Tuning an antibody Fv against a DNA repair methyltransferase

Our target is the methylated-DNA--[protein]-cysteine S-methyltransferase of a candidate division Zixibacteria bacterium: MKKIYFTEFDSGKWKIYLAASDKGVVKISYGASSKFDFFAWLEDKFPGYMFEKNDSRTSAYASNIKKYINGKIKKLDIPIDLQANGFTKKVLTKLKKVPYGKTVTYGELAAMAGNPRASRAAGTACSKNPIPLVIPCHRVIAAGGRIGKYGGGERLKRKLLENEGVLGLKD

Our starting binder is this antibody Fv: VH: EVQLQQSGPELEKPGASVKISCKASGYTFTDSYMNWVKQSNGKSLEWIGNIDPEDGEISYNQKFKGRATLTVDKSSSTAYMQLKSLTSEDSAVYYCARWRLTIITFHYWGQGTTLTVSS VL: DIQMTQSPASLSASVGETVTITCRASKNIKRRLAWYQQKQGKSPQLLVYNAARRVEGVPSRFSGSGSGTQFSLKINSLQPEDFGSYYCQHISSSSSTFGGGTKLEIK

In silico complex, binder last:
Amino acid sequence: MKKIYFTEFDSGKWKIYLAASDKGVVKISYGASSKFDFFAWLEDKFPGYMFEKNDSRTSAYASNIKKYINGKIKKLDIPIDLQANGFTKKVLTKLKKVPYGKTVTYGELAAMAGNPRASRAAGTACSKNPIPLVIPCHRVIAAGGRIGKYGGGERLKRKLLENEGVLGLKD
Amino acid sequence: EVQLQQSGPELEKPGASVKISCKASGYTFTDSYMNWVKQSNGKSLEWIGNIDPEDGEISYNQKFKGRATLTVDKSSSTAYMQLKSLTSEDSAVYYCARWRLTIITFHYWGQGTTLTVSS
Amino acid sequence: DIQMTQSPASLSASVGETVTITCRASKNIKRRLAWYQQKQGKSPQLLVYNAARRVEGVPSRFSGSGSGTQFSLKINSLQPEDFGSYYCQHISSSSSTFGGGTKLEIK
Repeated sequence: MKKIYFTEFDSGKWKIYLAASDKGVVKISYGASSKFDFFAWLEDKFPGYMFEKNDSRTSAYASNIKKYINGKIKKLDIPIDLQANGFTKKVLTKLKKVPYGKTVTYGELAAMAGNPRASRAAGTACSKNPIPLVIPCHRVIAAGGRIGKYGGGERLKRKLLENEGVLGLKD
Repeated sequence: EVQLQQSGPELEKPGASVKISCKASGYTFTDSYMNWVKQSNGKSLEWIGNIDPEDGEISYNQKFKGRATLTVDKSSSTAYMQLKSLTSEDSAVYYCARWRLTIITFHYWGQGTTLTVSS
Repeated sequence: DIQMTQSPASLSASVGETVTITCRASKNIKRRLAWYQQKQGKSPQLLVYNAARRVEGVPSRFSGSGSGTQFSLKINSLQPEDFGSYYCQHISSSSSTFGGGTKLEIK
């Protein structure tokens, strides 16, 4: 019987859900995301698995994420088990390499993923990012210095970018 | 063991209001949404709405918006559904229902509360 | 808004027969569909979730299938306790829609 382990925890005003396989983190949800959406995603990606709440398997991940959101650490050295394929996987793999304190536009990210004309598809890939924070989709911004959309809401995106020294982005 | 115990049958007149309770036990009340479902004529099932007991976020079926009010009391692990401006078409059995922690469908149901609206 | 069209509305069958109940969604709902059984005077009971996952304790003669917009509940080798009403349901975080129901009666 195959298992996915999960936990929920608070970081300030954000409720966070996290799931992990034996290989690493598979899903992080927060902000506007609901508990429903978290488990629906797991059922879609891991049909037939048992989902088990397990703090001992997930506590180190949760602790590091809290520190990261609060600006206490700059690097999330957390193993992941990325459920993505095709161009989405290429985009998210390159996005994981964008450094703390740096940003890229959707067009720049598309170019990094091997298709400079695919800005819209890069945006779609970011919206499908199952592991935000570790794969830092908050570091992707719109052209012209615009902050862009974020699954955790604009307030969380600004907080993460401000922790990283990125200020003054337009709506 | 998870249990959802609903309040007893109600008899009301048109124009009145009713408030039905659903007391939860056997799980952490704030872990899942509480849903309300109407069953008319022993057949038709209609979702009324849900409430997340953790933060009070509510979604209503548009048909019931403005007439139904969902609330929770965390200290007693009890959910409430109030329905105002009753008509005879509100005569039905009303259920509370919730999901199991990892099963996102209505796994647990209350026993139902019969509402009769007659002049 | 998602509409759920369930058919048939009623069905007569004998013990030992195999029956199939269908449900069509007006839009792609992936596998977010559940099936319920309701006995006279009782609350609905969940049989199948996520289109094809049986709840623990539900007999294997019940099988759900489908994805997208077309879904089925198949009941093999009907037993006397299987007669009653059946409902499909789509659920999301902010809404839910039930099918119109199927009354399964003994022939």

Every structure here is predicted, and every verdict on binding is computed from the modelled interface, not measured. Numbering runs sequentially along each chain. Binder residues are marked VH or VL, and the parent is the best design so far.

The site centres on a target helix carrying K35, F36, F39, A40, E43 and D44, beside strands bearing F6, E8, K15 and F51. At the start, CDR-H3 covers the hydrophobic residues with VH W99, L101, T102 and I104, while VL I91 and S93 meet target F36. Salt bridges join VH E54 to target K15 and VL R32 to target D44.

Does Y to M at VH position 33, with W to V at VH 99, make this a weaker binder? Yes, it is predicted to be weaker. In the parent, the tryptophan rests against target K35 and F36, and the tyrosine grazes the same stretch. The candidate cannot be placed reliably, so we cannot tell which replacement is responsible.

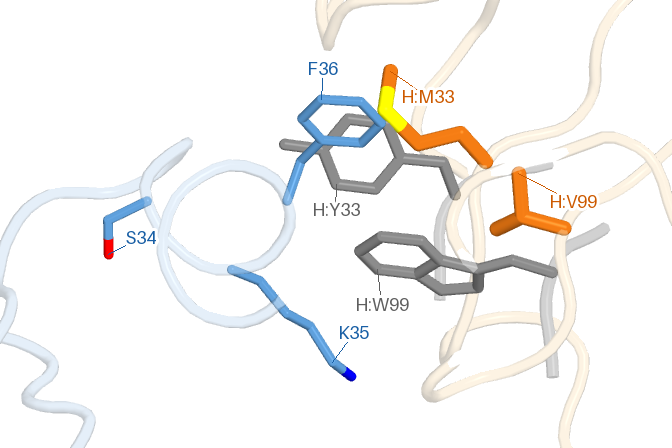
VH W99V and Y33M beside target S34, K35 and F36, with old side chains gray, new ones orange and target residues blue. These views use one predicted model apiece and draw its polar contacts as dashes; the description keeps to bonds found in a majority of the models.

What's the verdict on D to E at VH 31, with R to L at VL 32? Unfavourable, with weaker predicted binding. The candidate's pose is uncertain, but leucine cannot reproduce the arginine's salt bridge to target D44, and glutamate retains a negative charge that lies near target E8 in the parent.

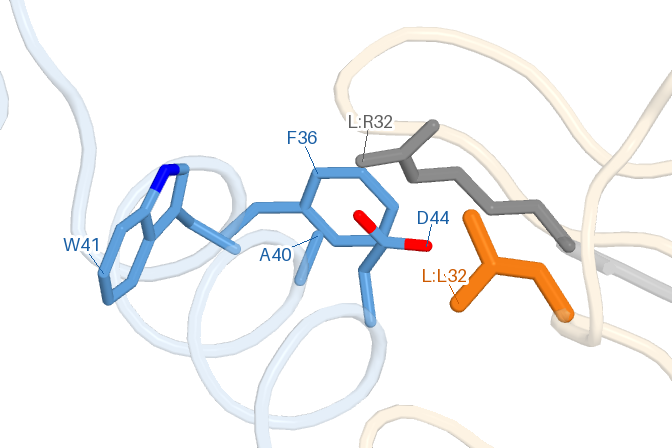
VL R32L with target F36, A40, W41 and D44.

Is it likely to be harmful to combine E to Q at VH 54, W to Y at VH 99 and R to K at VL 31? Yes, the prediction is that binding suffers. No dependable pose emerges. Glutamine lacks the charge that pairs with target K15, and tyrosine reshapes the ring facing target F36; either may matter. VL R31 has no consistent partner in this parent.

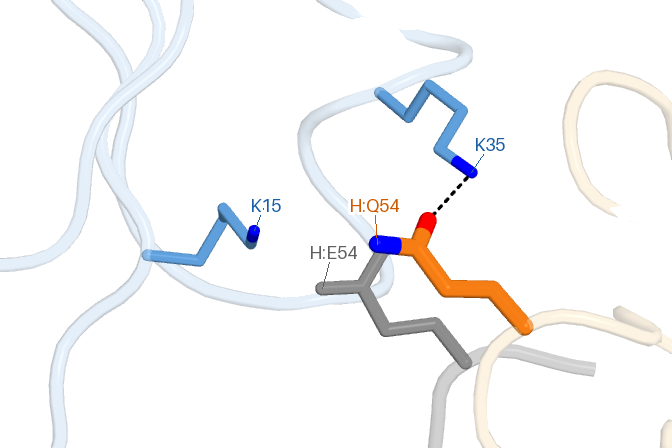
VH E54Q with target K15 and K35.

Do W to F at VH 99, R to V at VL 53 and I to M at VL 91 weaken the binder? Yes, computed binding falls. VH W99 and VL I91 both lean on target F36, while VL R53 lies against target G48. Disturbing two neighbours of one ring may be costly, though the new contacts are unresolved.

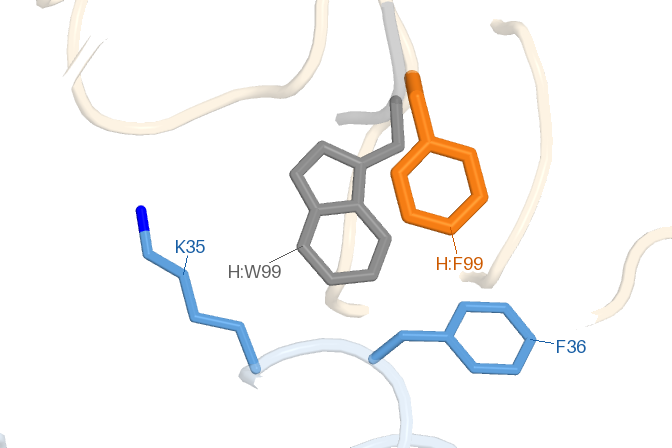
VH W99F with target K35 and F36.

How should we judge S to D at VH 32, I to V at VH 104 and H to Y at VH 107? Unfavourably, since modelled binding weakens. VH I104 covers target F36, F39 and A40, and valine offers one carbon less. VH S32 only brushes target K35, and VH H107 makes no regular contact. Without a trustworthy pose, poorer filling is just one possible cause.

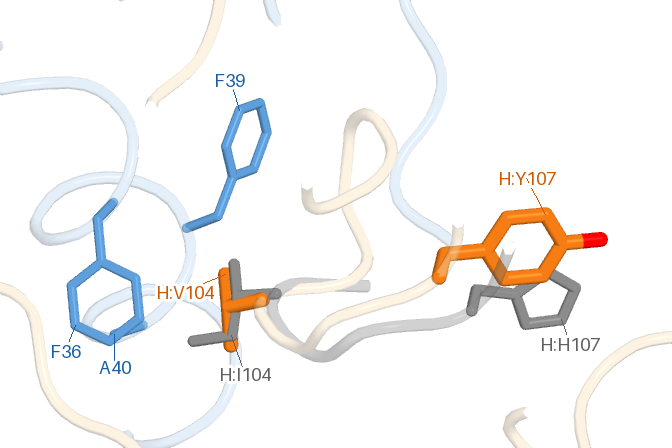
VH I104V and H107Y with target F36, F39 and A40.

Is W to D at VH 99, alone, likely to harm binding? Yes, it is predicted to. The candidate finds no settled position, but here the responsible mutation is clear. Aspartate presumably suits target F36 poorly, because burying a charge against a hydrophobic ring is expensive, even with target K35 nearby.

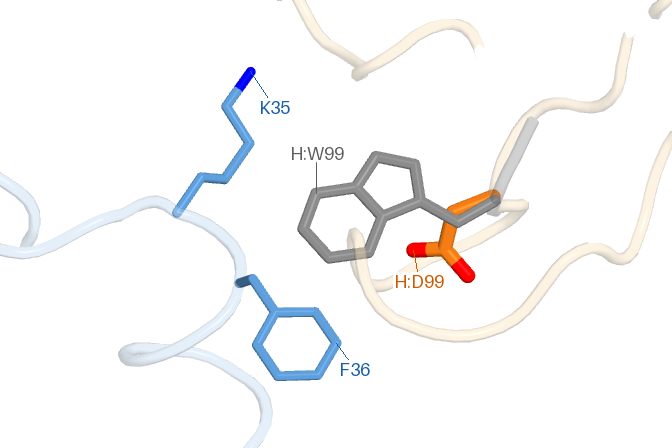
VH W99D laid onto the parent's pose, with target K35 and F36.

Does I to L at VH 104, with S to T at VL 94, give a weaker binder? No, a stronger one by prediction, and it becomes the parent. Leucine covers the same target F36, F39 and A40, while VL 94 stays out of steady contact. Nearby, VH L101 shifts from target F6 to K35 and F39, and VH W99 leaves target K35. Leucine's different branching may let the loop resettle, although neither mutation is tested alone.

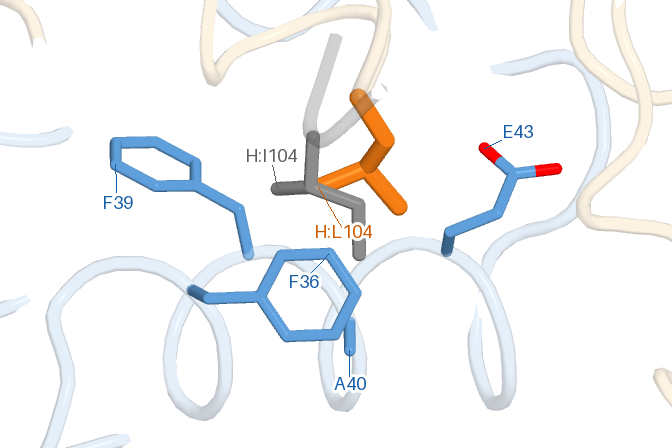
VH I104L with target F36, F39, A40 and E43.

What's the verdict on T to S at VH 30, L to W at VH 104 and R to H at VL 32? Strongly unfavourable, with much weaker predicted binding. In the parent, VH T30 hydrogen-bonds through its backbone to target K35, which serine could also do. VL R32 bonds to the backbone of target A40 and pairs with D44, a job ill suited to shorter, mostly neutral histidine. Tryptophan may also crowd the leucine's hydrophobic patch. With no reliable pose, these remain inferences.

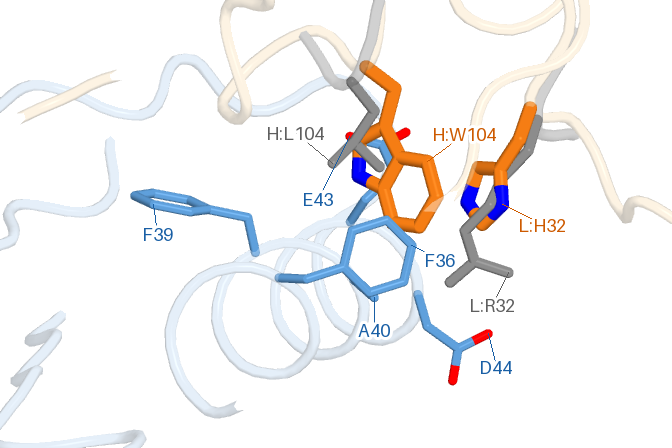
VH L104W and VL R32H with target F36, F39, A40, E43 and D44.

Are D to N at VH 55 and S to G at VL 92 likely to be harmful? No, they are predicted to help, and both are carried forward. VH 55 has no stable contact before or after, and VL 92 still just skims target F36. However, VL R31 gains a hydrogen bond to the backbone of target E43, so the benefit may be indirect.

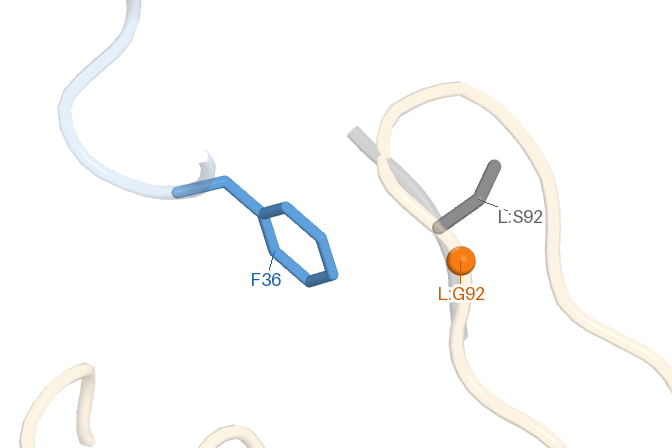
VL S92G with target F36.

Do T to M at VH 102, K to R at VL 30 and R to W at VL 32 weaken binding? Yes, greatly, according to the prediction. VH T102 nestles among target F6, F39 and F51, while VL K30 and R32 both pair with target D44. The candidate's placement is unclear. Arginine preserves the charge at VL 30, but tryptophan removes it at VL 32, and methionine may be too long for the threonine's space.

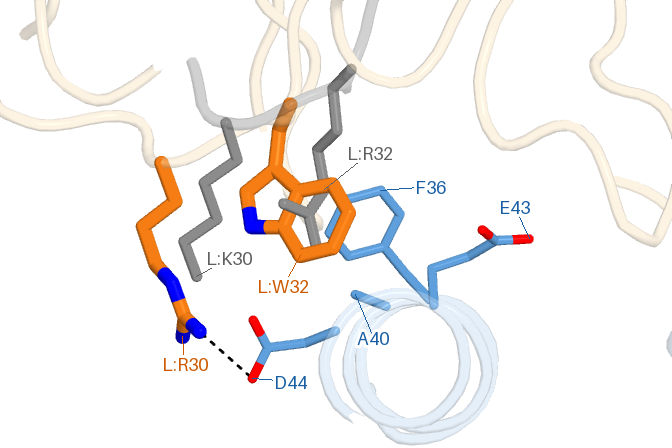
VL R32W and K30R with target F36, A40, E43 and D44.

What do we make of E to D at VH 54, T to S at VH 105 and S to G at VL 93? Favourable: computed binding improves, giving us a new parent. The shorter acid keeps the salt bridges to target K15 and K35, and VH 105 remains without a steady partner. Glycine loosens contact with target F36, and VL R31 loses its backbone bond to target E43. These contacts do not explain the gain.

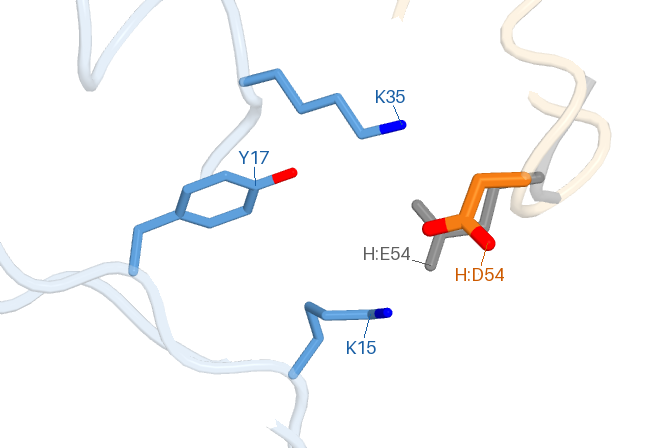
VH E54D with target K15, Y17 and K35.

Is W to L at VH 99 likely to hurt? No, a benefit is predicted, and the mutation is kept. Leucine still lies against target F36. VH Y33 now presses on that residue and hydrogen-bonds to its backbone, and VL R31 regains its bond to target E43, although VH T102 loses target F39. A smaller hydrophobic side chain may make room for the tyrosine. The earlier valine was smaller too, but it is branched differently and came in another parent, with that tyrosine replaced.

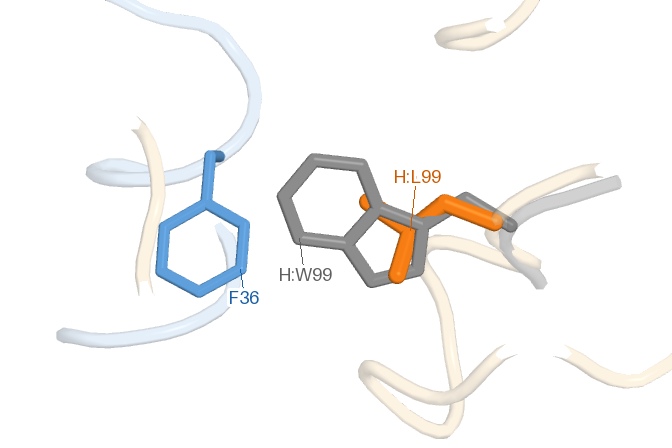
VH W99L with target F36.

Do D to S at VH 54, R to V at VH 100 and G to S at VL 93 make a weaker binder? No, predicted binding is about the same, and the parent stays. VH 54 trades its salt bridge with target K15 for a hydrogen bond to K35, and VH 100 has no lasting contact either way. VL S93 restores packing against target F36, but VH Y33 loses its backbone bond there and VH L104 leaves target E43. Gains and losses may cancel.

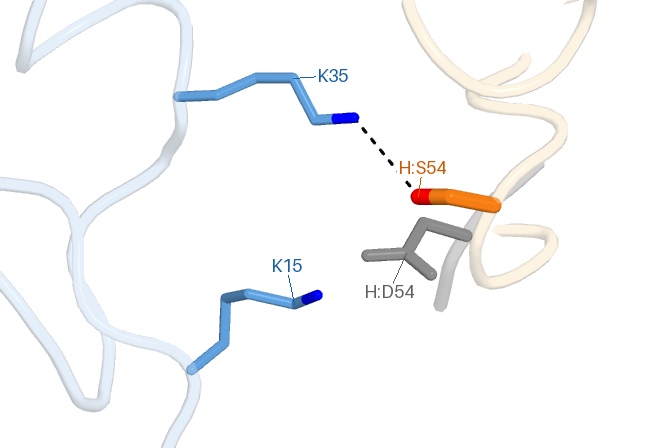
VH D54S with target K15 and K35.

What's the verdict on D to E at VH 54, with H to K at VH 107? Neutral: modelled binding hardly changes, so neither is kept. Glutamate reaches target K35 as well as K15 but also approaches the like charge of target E8, perhaps offsetting the attraction. Neither side chain at VH 107 engages the target steadily.

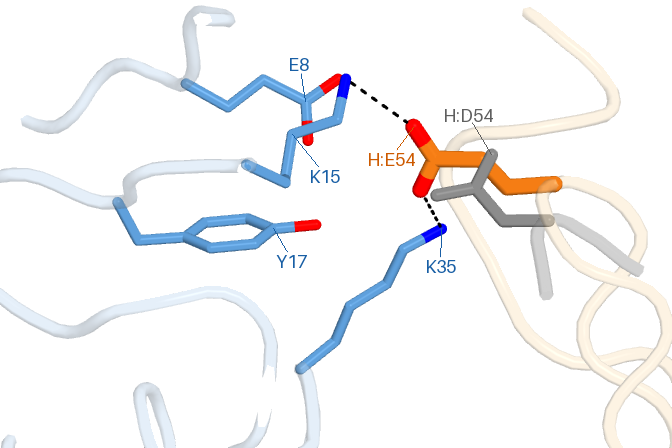
VH D54E with target E8, K15, Y17 and K35.

Are L to R at VH 101 and T to L at VH 102 likely to be harmful? Yes, the predicted loss is large. Arginine keeps target F39 and gains a salt bridge to E8 but gives up K35, while VH 102 keeps target F6 and exchanges F51 for F39. Elsewhere, VH Y33 loses its backbone bond to target F36, and target E43 loses both its packing with VH L104 and its salt bridge to VL R31. The new charge pair apparently cannot repay this wider disruption.

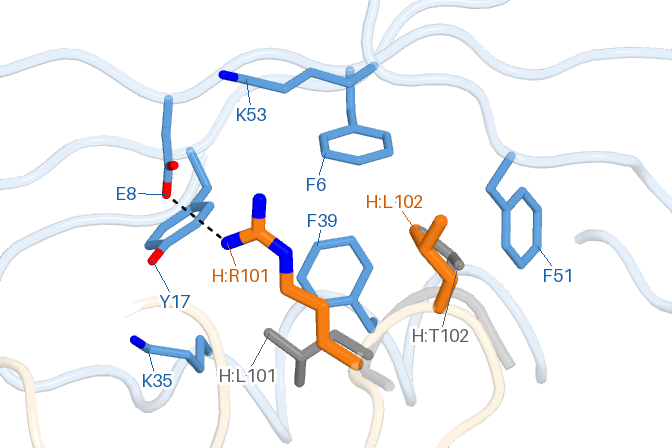
VH L101R and T102L with target F6, E8, K35, F39 and F51.

The best design is therefore the one that introduces W to L at VH 99, and it is predicted to bind far better than the start. It also carries VH E54D, D55N, I104L and T105S, and VL S92G, S93G and S94T: VH: EVQLQQSGPELEKPGASVKISCKASGYTFTDSYMNWVKQSNGKSLEWIGNIDPDNGEISYNQKFKGRATLTVDKSSSTAYMQLKSLTSEDSAVYYCARLRLTILSFHYWGQGTTLTVSS VL: DIQMTQSPASLSASVGETVTITCRASKNIKRRLAWYQQKQGKSPQLLVYNAARRVEGVPSRFSGSGSGTQFSLKINSLQPEDFGSYYCQHIGGTSSTFGGGTKLEIK

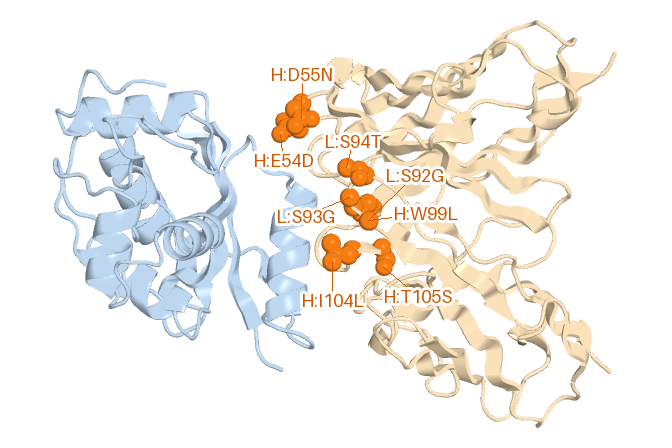
The final complex, with the target pale blue, the binder pale orange and side chains that differ from the start as orange spheres.

So what does this target want? The predictions favour medium-sized hydrophobic side chains over target F36, F39 and A40: leucines at VH 99, 101 and 104, supported by VH Y33 and VL I91, with compact VH T102 against target F6 and F51. Among the gains, only leucine at VH 99 is isolated by a single mutation.

Around that core, they favour complementary charges. Basic VL K30, R31 and R32 face target E43 and D44, while VL R53 holds the loop at target G48. Acidic VH D52 and D54 face target K35 and K15, though VH 54 appears tolerant of glutamate or serine. The predictions argue against aspartate at VH 99 and, less certainly because the mutations come in groups, against replacing VL R32, charging VH 101, or adding bulk at VH 102 or 104.